# A minibinder for an AraC effector-binding domain

The target is an AraC effector-binding domain-containing protein from Jeotgalibaca, possibly just one domain of it.

Target sequence: MPRISDWQIVKRPSVPSLSITSTVALKDLNKEIRNQKEKLSQYLNAQHIYPADHFYVRYHSFSKTSVDLEAGFPLFQAVEGQALIESKEKEAGLYLTCLFQGPHKKIPPVYREMEDWLVENHYQTNGQSEEIYLNEKVLDELLVTQILIPISEVVNGKRK

Starting 79-residue minibinder: MSEEEKKKEKELEEMLKRLRKKLRPYLSDYSDEEFEEFMSALEESVTDPGPSSGAILRVFQKGEKIVLEELEEFEKKKQ

Structure prediction before any mutation:
Amino acid sequence: MPRISDWQIVKRPSVPSLSITSTVALKDLNKEIRNQKEKLSQYLNAQHIYPADHFYVRYHSFSKTSVDLEAGFPLFQAVEGQALIESKEKEAGLYLTCLFQGPHKKIPPVYREMEDWLVENHYQTNGQSEEIYLNEKVLDELLVTQILIPISEVVNGKRK
Amino acid sequence: MSEEEKKKEKELEEMLKRLRKKLRPYLSDYSDEEFEEFMSALEESVTDPGPSSGAILRVFQKGEKIVLEELEEFEKKKQ
Repeated sequence: MPRISDWQIVKRPSVPSLSITSTVALKDLNKEIRNQKEKLSQYLNAQHIYPADHFYVRYHSFSKTSVDLEAGFPLFQAVEGQALIESKEKEAGLYLTCLFQGPHKKIPPVYREMEDWLVENHYQTNGQSEEIYLNEKVLDELLVTQILIPISEVVNGKRK
Repeated sequence: MSEEEKKKEKELEEMLKRLRKKLRPYLSDYSDEEFEEFMSALEESVTDPGPSSGAILRVFQKGEKIVLEELEEFEKKKQ
């Protein structure tokens, strides 16, 4: 079980991004994420823009057989989108985060650990999550993913 | 397709058959069509690895351990 870092709470600023927001069937998810990454990369390359950080996927919600997601690249400054490519900002806020090394299929237990940690430490979340894929084209056991969930304090049973 | 690839494909089919039986009770609120679509997504995540295997397991959490144990055993047979 290779979470390779402690839990960290980080305050993240709003960051410009270019992204594609979509509802994708689970069976098509890997293909569609690759396709969206390629479209974003080609768009940025055509404009000679280098991303400020790694490719990310933000999961907004899940259904039985599909997911609402945002796939994107953070930028140093806002860039106008085109068609399905949207100029957005990555949402600022407080996040629980860790680093995970290993196959993506082994990530889900980490989210359960995060939820347990939130309960123990009096935080709550909104069901969204973000994964930042820090490397690629390596053996699955060497993949490193930063996992983030947005959090807020629970104070005396009230939402903060 | 080589004999090794045929053996791996057969082992995958058998694993998915076991998973279908083990998972159906945990997804009792899925229609047969939704369940088969879920199983198709699970198969795709094994044959074309990427974020989908994580996302798939987050959908129904209760069967996560069952899937991970079967996938681990399947990968040991490949070695």

The target's site includes a helical stretch from Leu26 to Arg34, a strand and loop from Tyr59 to Thr65, another helical stretch from His104 to Arg112, and the strand residues Ser129, Glu131 and Tyr133. All structures and outcomes here are computed, with no input from binding measurements.

Each variant is built on the incumbent, the best design so far, and compared with it. Residues belong to the binder unless marked as the target's.

## Helix 3 and the preceding loop

Variant 1. Gly50 grazes target Asn30 and His104, while Val59 rests against target Leu26, Phe62 and Lys64. What does Gly50→Thr/Val59→Gln do?

Result: Predicted binding is greatly reduced. Thr50 hydrogen-bonds to target Asn30 and His104. Gln59 keeps target Phe62 and bonds to the backbone of target Ser63. Tyr30 and Asp48 each lose a hydrogen bond. Threonine may distort the loop, but neither edit is isolated.

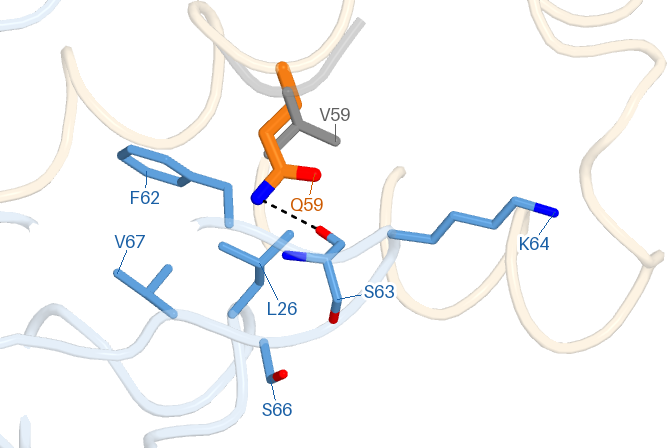
Val59→Gln beside target Leu26, Phe62 and Ser63, with the old side chain gray, the new one orange and target residues blue. Dashes in these pictures mark polar contacts in a single prediction; the text follows the consensus of the predictions, so the two can differ.

Variant 2. Asp48 bonds to target Asn30 and Arg34; Arg58 contacts target Phe62, Pro108, Tyr111 and Ser129. How does Asp48→Glu/Arg58→Lys fare?

Result: The pair is expected to reduce affinity. Glu48 loses the salt bridge to target Arg34, and Lys58 loses target Pro108 and the hydrogen bond to target Tyr111. Both charges are preserved, so side-chain shape probably matters.

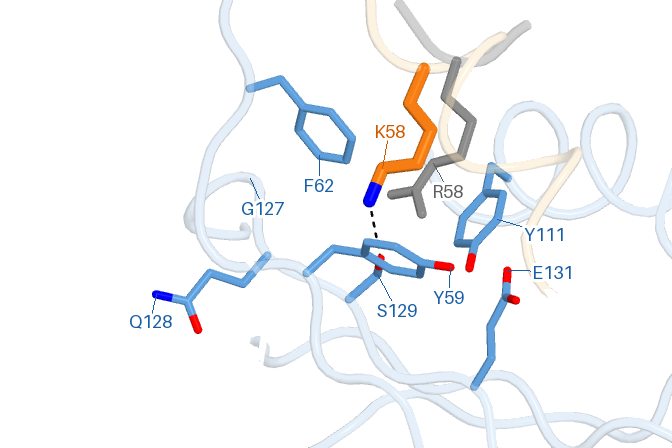
Arg58→Lys with target Phe62, Tyr111 and Ser129.

Variant 3. Ser52 touches target Leu29 and hydrogen-bonds to target Asn30; Leu68 lies against target Pro109. What follows from Ser52→Glu/Leu68→Ser?

Result: Predicted binding is reduced. Glu52 exchanges those contacts for target Ile33, and Ser68 hardly reaches the proline. Crowding at 52 or lost nonpolar contact at 68 could be responsible.

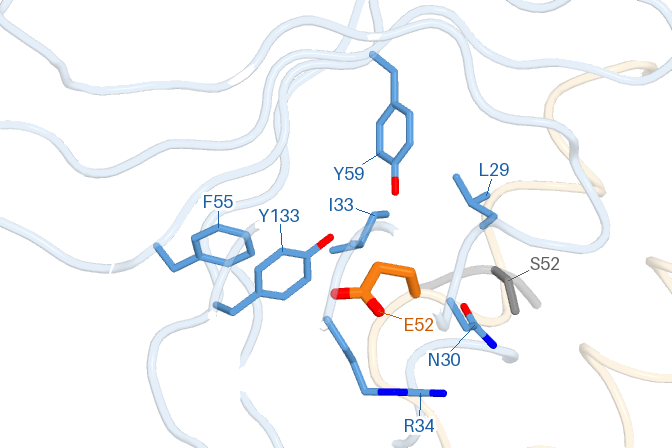
Ser52→Glu with target Leu29, Asn30 and Ile33.

Variant 4. Asp48 and Ser52 both hydrogen-bond to target Asn30. What about Asp48→Ile/Ser52→Val?

Result: This is expected to reduce affinity sharply. Ile48 makes no lasting contact, and Val52 meets target Asn30 and Ile33 without hydrogen bonds. Nonpolar branches seem a poor substitute for this polar network.

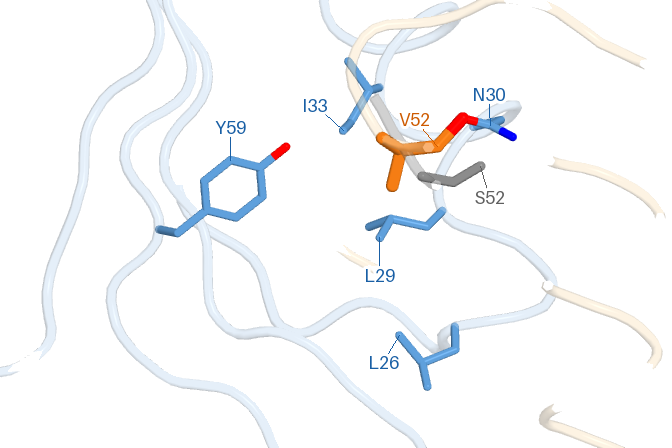
Ser52→Val with target Asn30 and Ile33.

Variant 5. Ser52 contacts target Leu29 and Asn30; Val59 contacts target Leu26, Phe62 and Lys64. What does Ser52→Gly/Val59→Gln do?

Result: Predicted binding is improved, and both edits enter the incumbent. Gly52 keeps its backbone bond to target Asn30, while Gln59 bonds to the backbone of target Ser63. Gln59 also appeared in variant 1, so the accompanying edit matters; glycine may let the helix sit more comfortably.

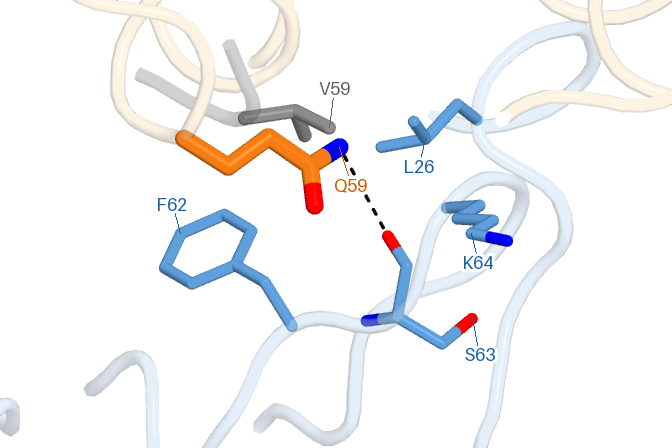
Val59→Gln with target Phe62, Ser63 and Lys64.

## Around the target's Lys105–Arg112 stretch

Variant 6. Asp48 pairs with target Arg34, and Leu57 rests on target Pro108. How does Asp48→Thr/Leu57→Arg fare?

Result: The edits are expected to reduce affinity. Thr48 touches target Asn30 but forms no salt bridge. Arg57 leaves the proline and lies beside target Lys105, where like charges probably repel.

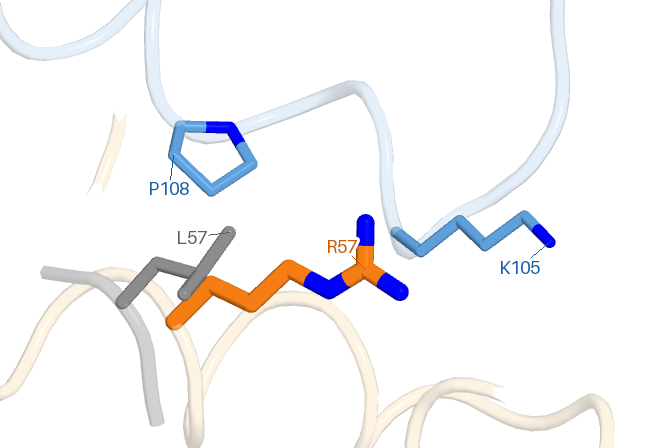
Leu57→Arg with target Lys105 and Pro108.

Variant 7. Ala41 touches target Leu26 and Lys27, and Gln61 touches target Arg112. Glu64 and Glu75 form salt bridges to target Arg112 and Lys105, respectively. What comes of Ala41→Met/Gln61→Arg/Glu64→Trp/Glu75→Asp?

Result: Predicted binding is strongly reduced. Met41 and Asp75 keep their partners, but Arg61 has none. Trp64 lies against target Pro109 and Arg112 without a salt bridge. Removing an acid while adding a positive charge near that arginine is a plausible cause.

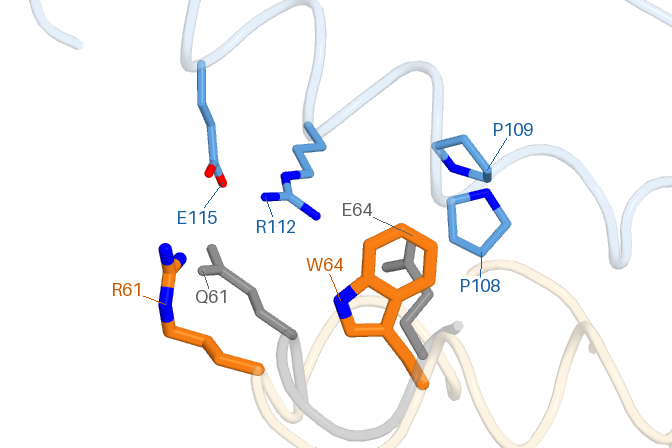
Glu64→Trp/Gln61→Arg with target Pro109 and Arg112.

Variant 8. Asp29 and Tyr30 contact target Lys64, Gln61 meets target Arg112, and Leu68 meets target Pro109. What does Asp29→Ser/Tyr30→Leu/Gln61→Asp/Leu68→Glu do?

Result: Together they are expected to reduce affinity. Glu68 gains a salt bridge to target Arg112 and Leu30 keeps its contact, but Ser29 loses its backbone bond and Asp61 disengages. Diminished packing against target Pro108 and Pro109 may help outweigh the new bridge.

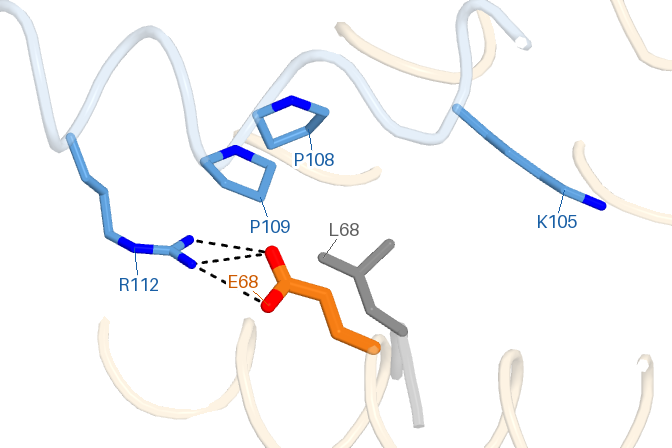
Leu68→Glu with target Pro109 and Arg112.

Variant 9. Leu57 rests on target Pro108 and, like Gln61, contacts target Arg112. What about Leu57→Ile/Gln61→Gly?

Result: The pair is expected to enhance affinity and is carried forward. Ile57 spans target Lys105 and Pro108, while Gly61 only brushes target Arg112. Isoleucine may fit the hydrocarbon parts of lysine and proline better, or glycine may relax the binder's loop.

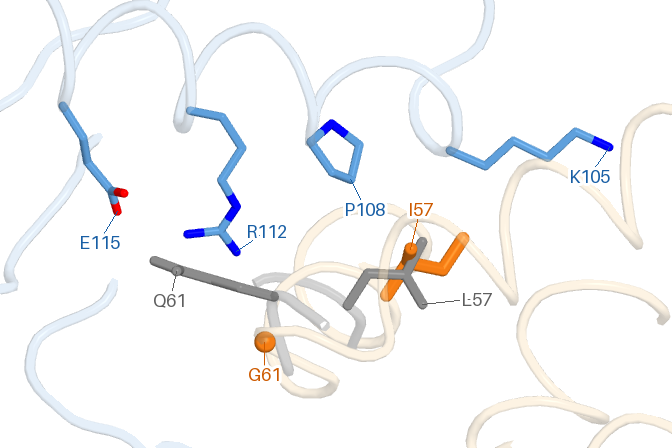
Leu57→Ile/Gln61→Gly with target Lys105, Pro108 and Arg112.

## The target's aromatic surface

Variant 10. Glu44 and Gly54 make only glancing contacts. Pro51 sits against target Ile33, His104 and Tyr133, and Gln59 bonds to target Ser63. How does Glu44→Phe/Pro51→Leu/Gly54→Pro/Gln59→Val fare?

Result: Predicted binding is reduced despite new packing. Phe44 meets target Lys27, Leu51 trades target His104 for target Phe55, and Pro54 meets target His104, Ile107 and Pro108. Val59 cannot make glutamine's hydrogen bond, and proline may strain helix 3.

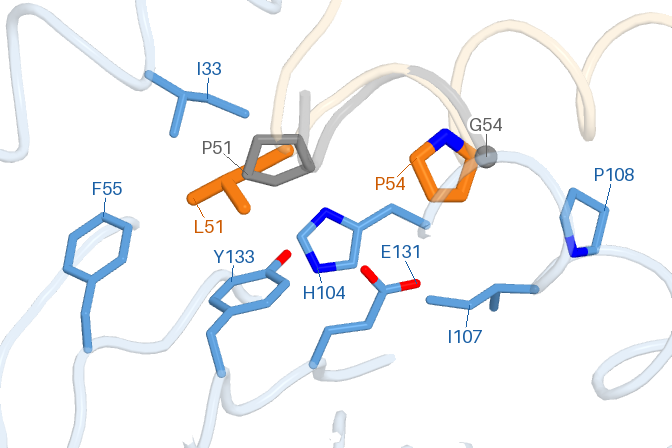
Pro51→Leu/Gly54→Pro with target Ile33, Phe55, His104 and Pro108.

Variant 11. Ser45 grazes target Asn30, and Ala55 touches target Tyr59 and Phe62. What does Ser45→Gln/Ala55→Met do?

Result: Predicted binding is essentially unchanged, so the incumbent stays. Gln45 remains peripheral. Met55 also reaches target Tyr111, but Arg58 loses its bond to target Ser129, perhaps cancelling the gain.

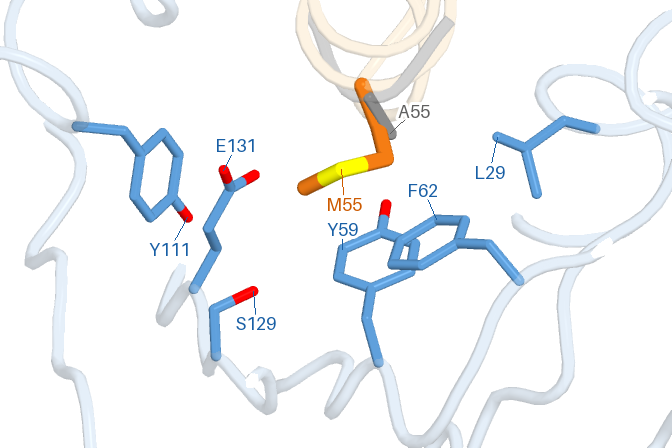
Ala55→Met with target Tyr59, Phe62 and Tyr111.

Variant 12. Asp48, Arg58 and Gln59 bond to target Arg34, Ser129 and Ser63, respectively, while Pro51 touches target Ile33, His104 and Tyr133. What follows from Asp48→Glu/Pro51→Met/Arg58→Lys/Gln59→Val?

Result: This set is expected to reduce affinity greatly. Met51 adds target Phe55, but all three polar links disappear. Extra nonpolar contact apparently cannot replace them.

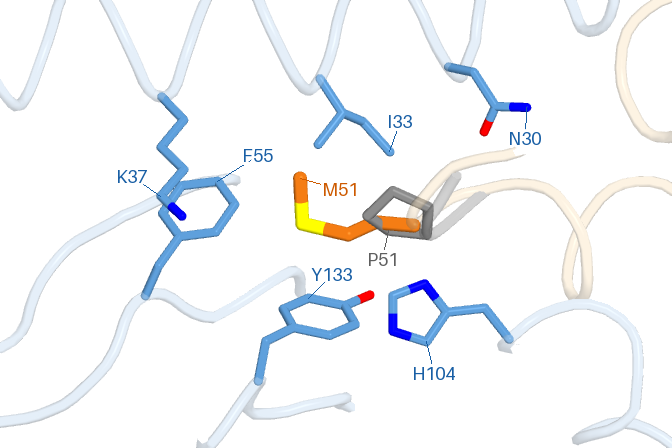
Pro51→Met with target Ile33, Phe55, His104 and Tyr133.

## Helix 2 and neighbouring contacts

Variant 13. The backbone of Asp29 bonds to target Lys64, and Ala41 touches target Leu26 and Lys27. What about Asp29→Lys/Ala41→Val?

Result: Predicted binding is reduced. Lys29 disengages, possibly repelled by target Lys64. Val41 keeps alanine's partners, but its bulk may explain why Ile56 loses target Leu26.

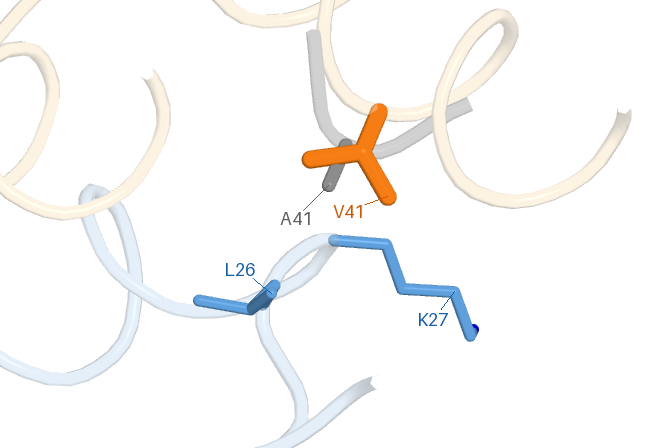
Ala41→Val with target Leu26 and Lys27.

Variant 14. Glu11 and Lys78 have no lasting target contacts, Phe38 touches target Leu26, and Ser53 contacts target Asn30 and Lys105. What does Glu11→Asn/Phe38→Leu/Ser53→Thr/Lys78→Asn do?

Result: Predicted binding is improved, and all four edits join the incumbent. Thr53 retains serine's interactions, Leu38 only skims the target, and neither asparagine engages it. Ile56 gains target Leu29, but the contacts do not clearly explain the improvement.

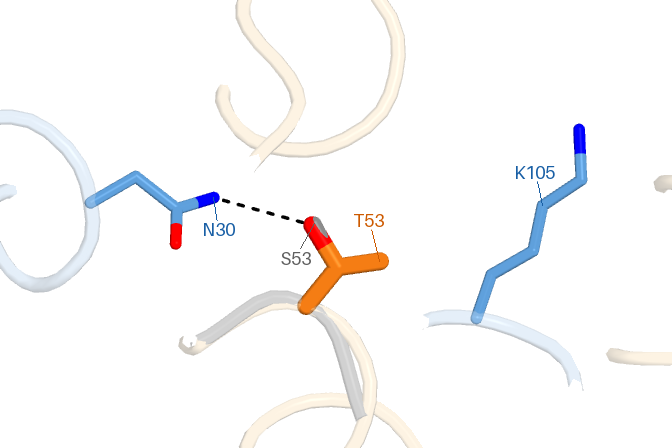
Ser53→Thr with target Asn30 and Lys105.

Variant 15. Leu38, Ser40 and Ser45 lightly brush the target, while Glu64 pairs with target Arg112. How does Leu38→Lys/Ser40→Thr/Ser45→His/Glu64→Trp fare?

Result: The combination is expected to reduce affinity. Lys38 and Thr40 stay marginal, and His45 engages target Lys27, Leu29 and Asn30. Trp64 covers target Pro108 and Pro109 but forfeits the salt bridge, a likely cost here as in variant 7.

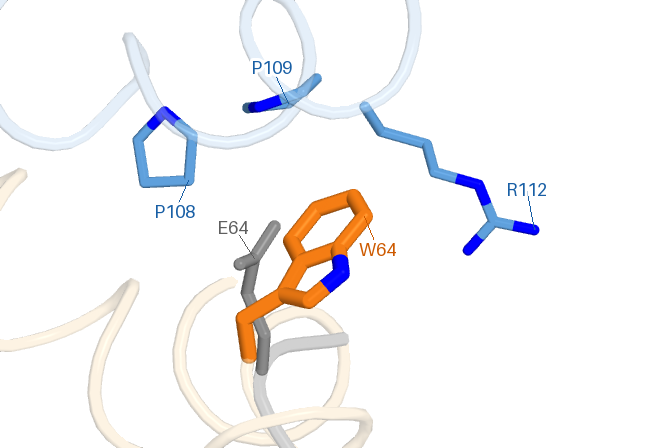
Glu64→Trp with target Pro108, Pro109 and Arg112.

Variant 16. Asp29 and Glu34 bond to target Lys64, Glu44 grazes target Lys27, and Pro51 touches target Ile33, His104 and Tyr133. What comes of Asp29→Met/Glu34→Gln/Glu44→Tyr/Pro51→Glu?

Result: The incumbent stays, with predicted binding about the same. Met29 keeps the backbone bond, Gln34 trades its salt bridge for contact with target Thr65, and Tyr44 leans on target Lys27. Glu51 retains proline's partners and adds a backbone bond to target His104. Gains and losses may balance.

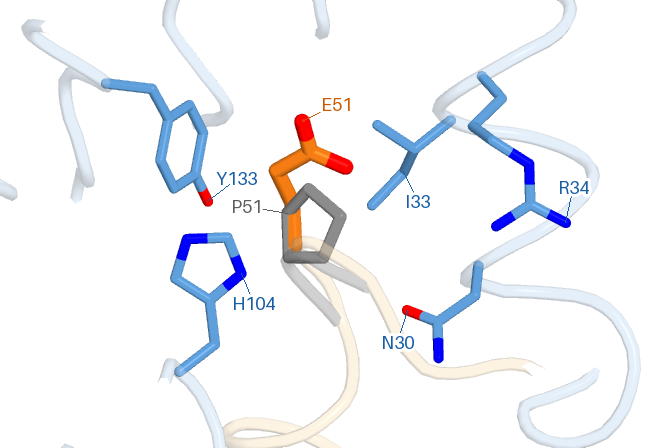
Pro51→Glu with target Ile33, His104 and Tyr133.

Variant 17. Asp29 bonds to target Lys64, and Ala55 touches target Tyr59 and Phe62. What does Asp29→Leu/Ala55→Ser do?

Result: Predicted binding is effectively unchanged, and neither edit is kept. Both positions retain their contacts, although Arg58 loses its bond to target Ser129. The tolerance probably reflects a backbone interaction at 29 and similar size at 55.

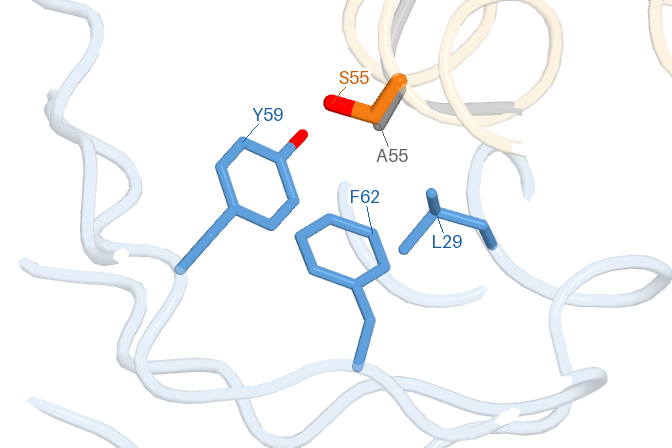
Ala55→Ser with target Tyr59 and Phe62.

## The whole interface

The best design is variant 14, whose predicted binding is greatly improved over the start, with a confidently modelled interface. It carries Glu11→Asn/Phe38→Leu/Ser52→Gly/Ser53→Thr/Leu57→Ile/Val59→Gln/Gln61→Gly/Lys78→Asn.

Final sequence: MSEEEKKKEKNLEEMLKRLRKKLRPYLSDYSDEEFEELMSALEESVTDPGPGTGAIIRQFGKGEKIVLEELEEFEKKNQ

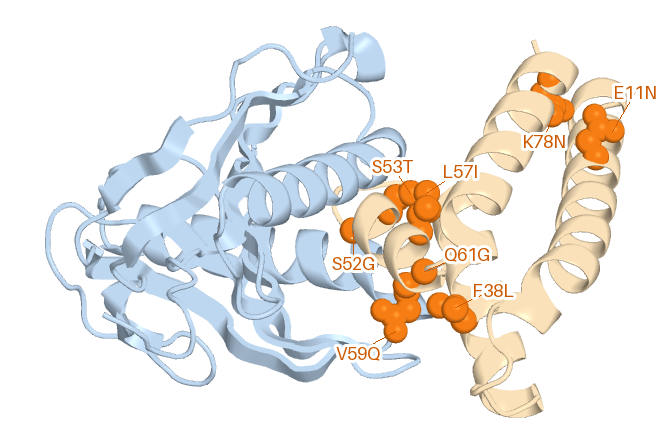
The final complex, with the target pale blue, the binder pale orange and side chains that differ from the start as orange spheres.

Because edits came in groups, the preferences at individual positions are inferences. The predictions favor an interface centred on helix 3: glycine at 52, a small hydroxyl side chain at 53 beside target Asn30, and aliphatic residues at 56 and 57 against target Leu26 and Pro108, with Leu68 covering target Pro109. They also favor specific polar partners: Asp48 for target Arg34, Arg58 for target Tyr111 and Ser129, Gln59 for the backbone of target Ser63, and Glu64 for target Arg112.

Positions 29, 51 and 55 accept some variety. The predictions argue against larger residues at 50 or 52, positive charge facing target Lys64 or Lys105, and trading polar anchors for nonpolar bulk. Even charge-preserving replacements at 48 and 58 are disfavored when made together.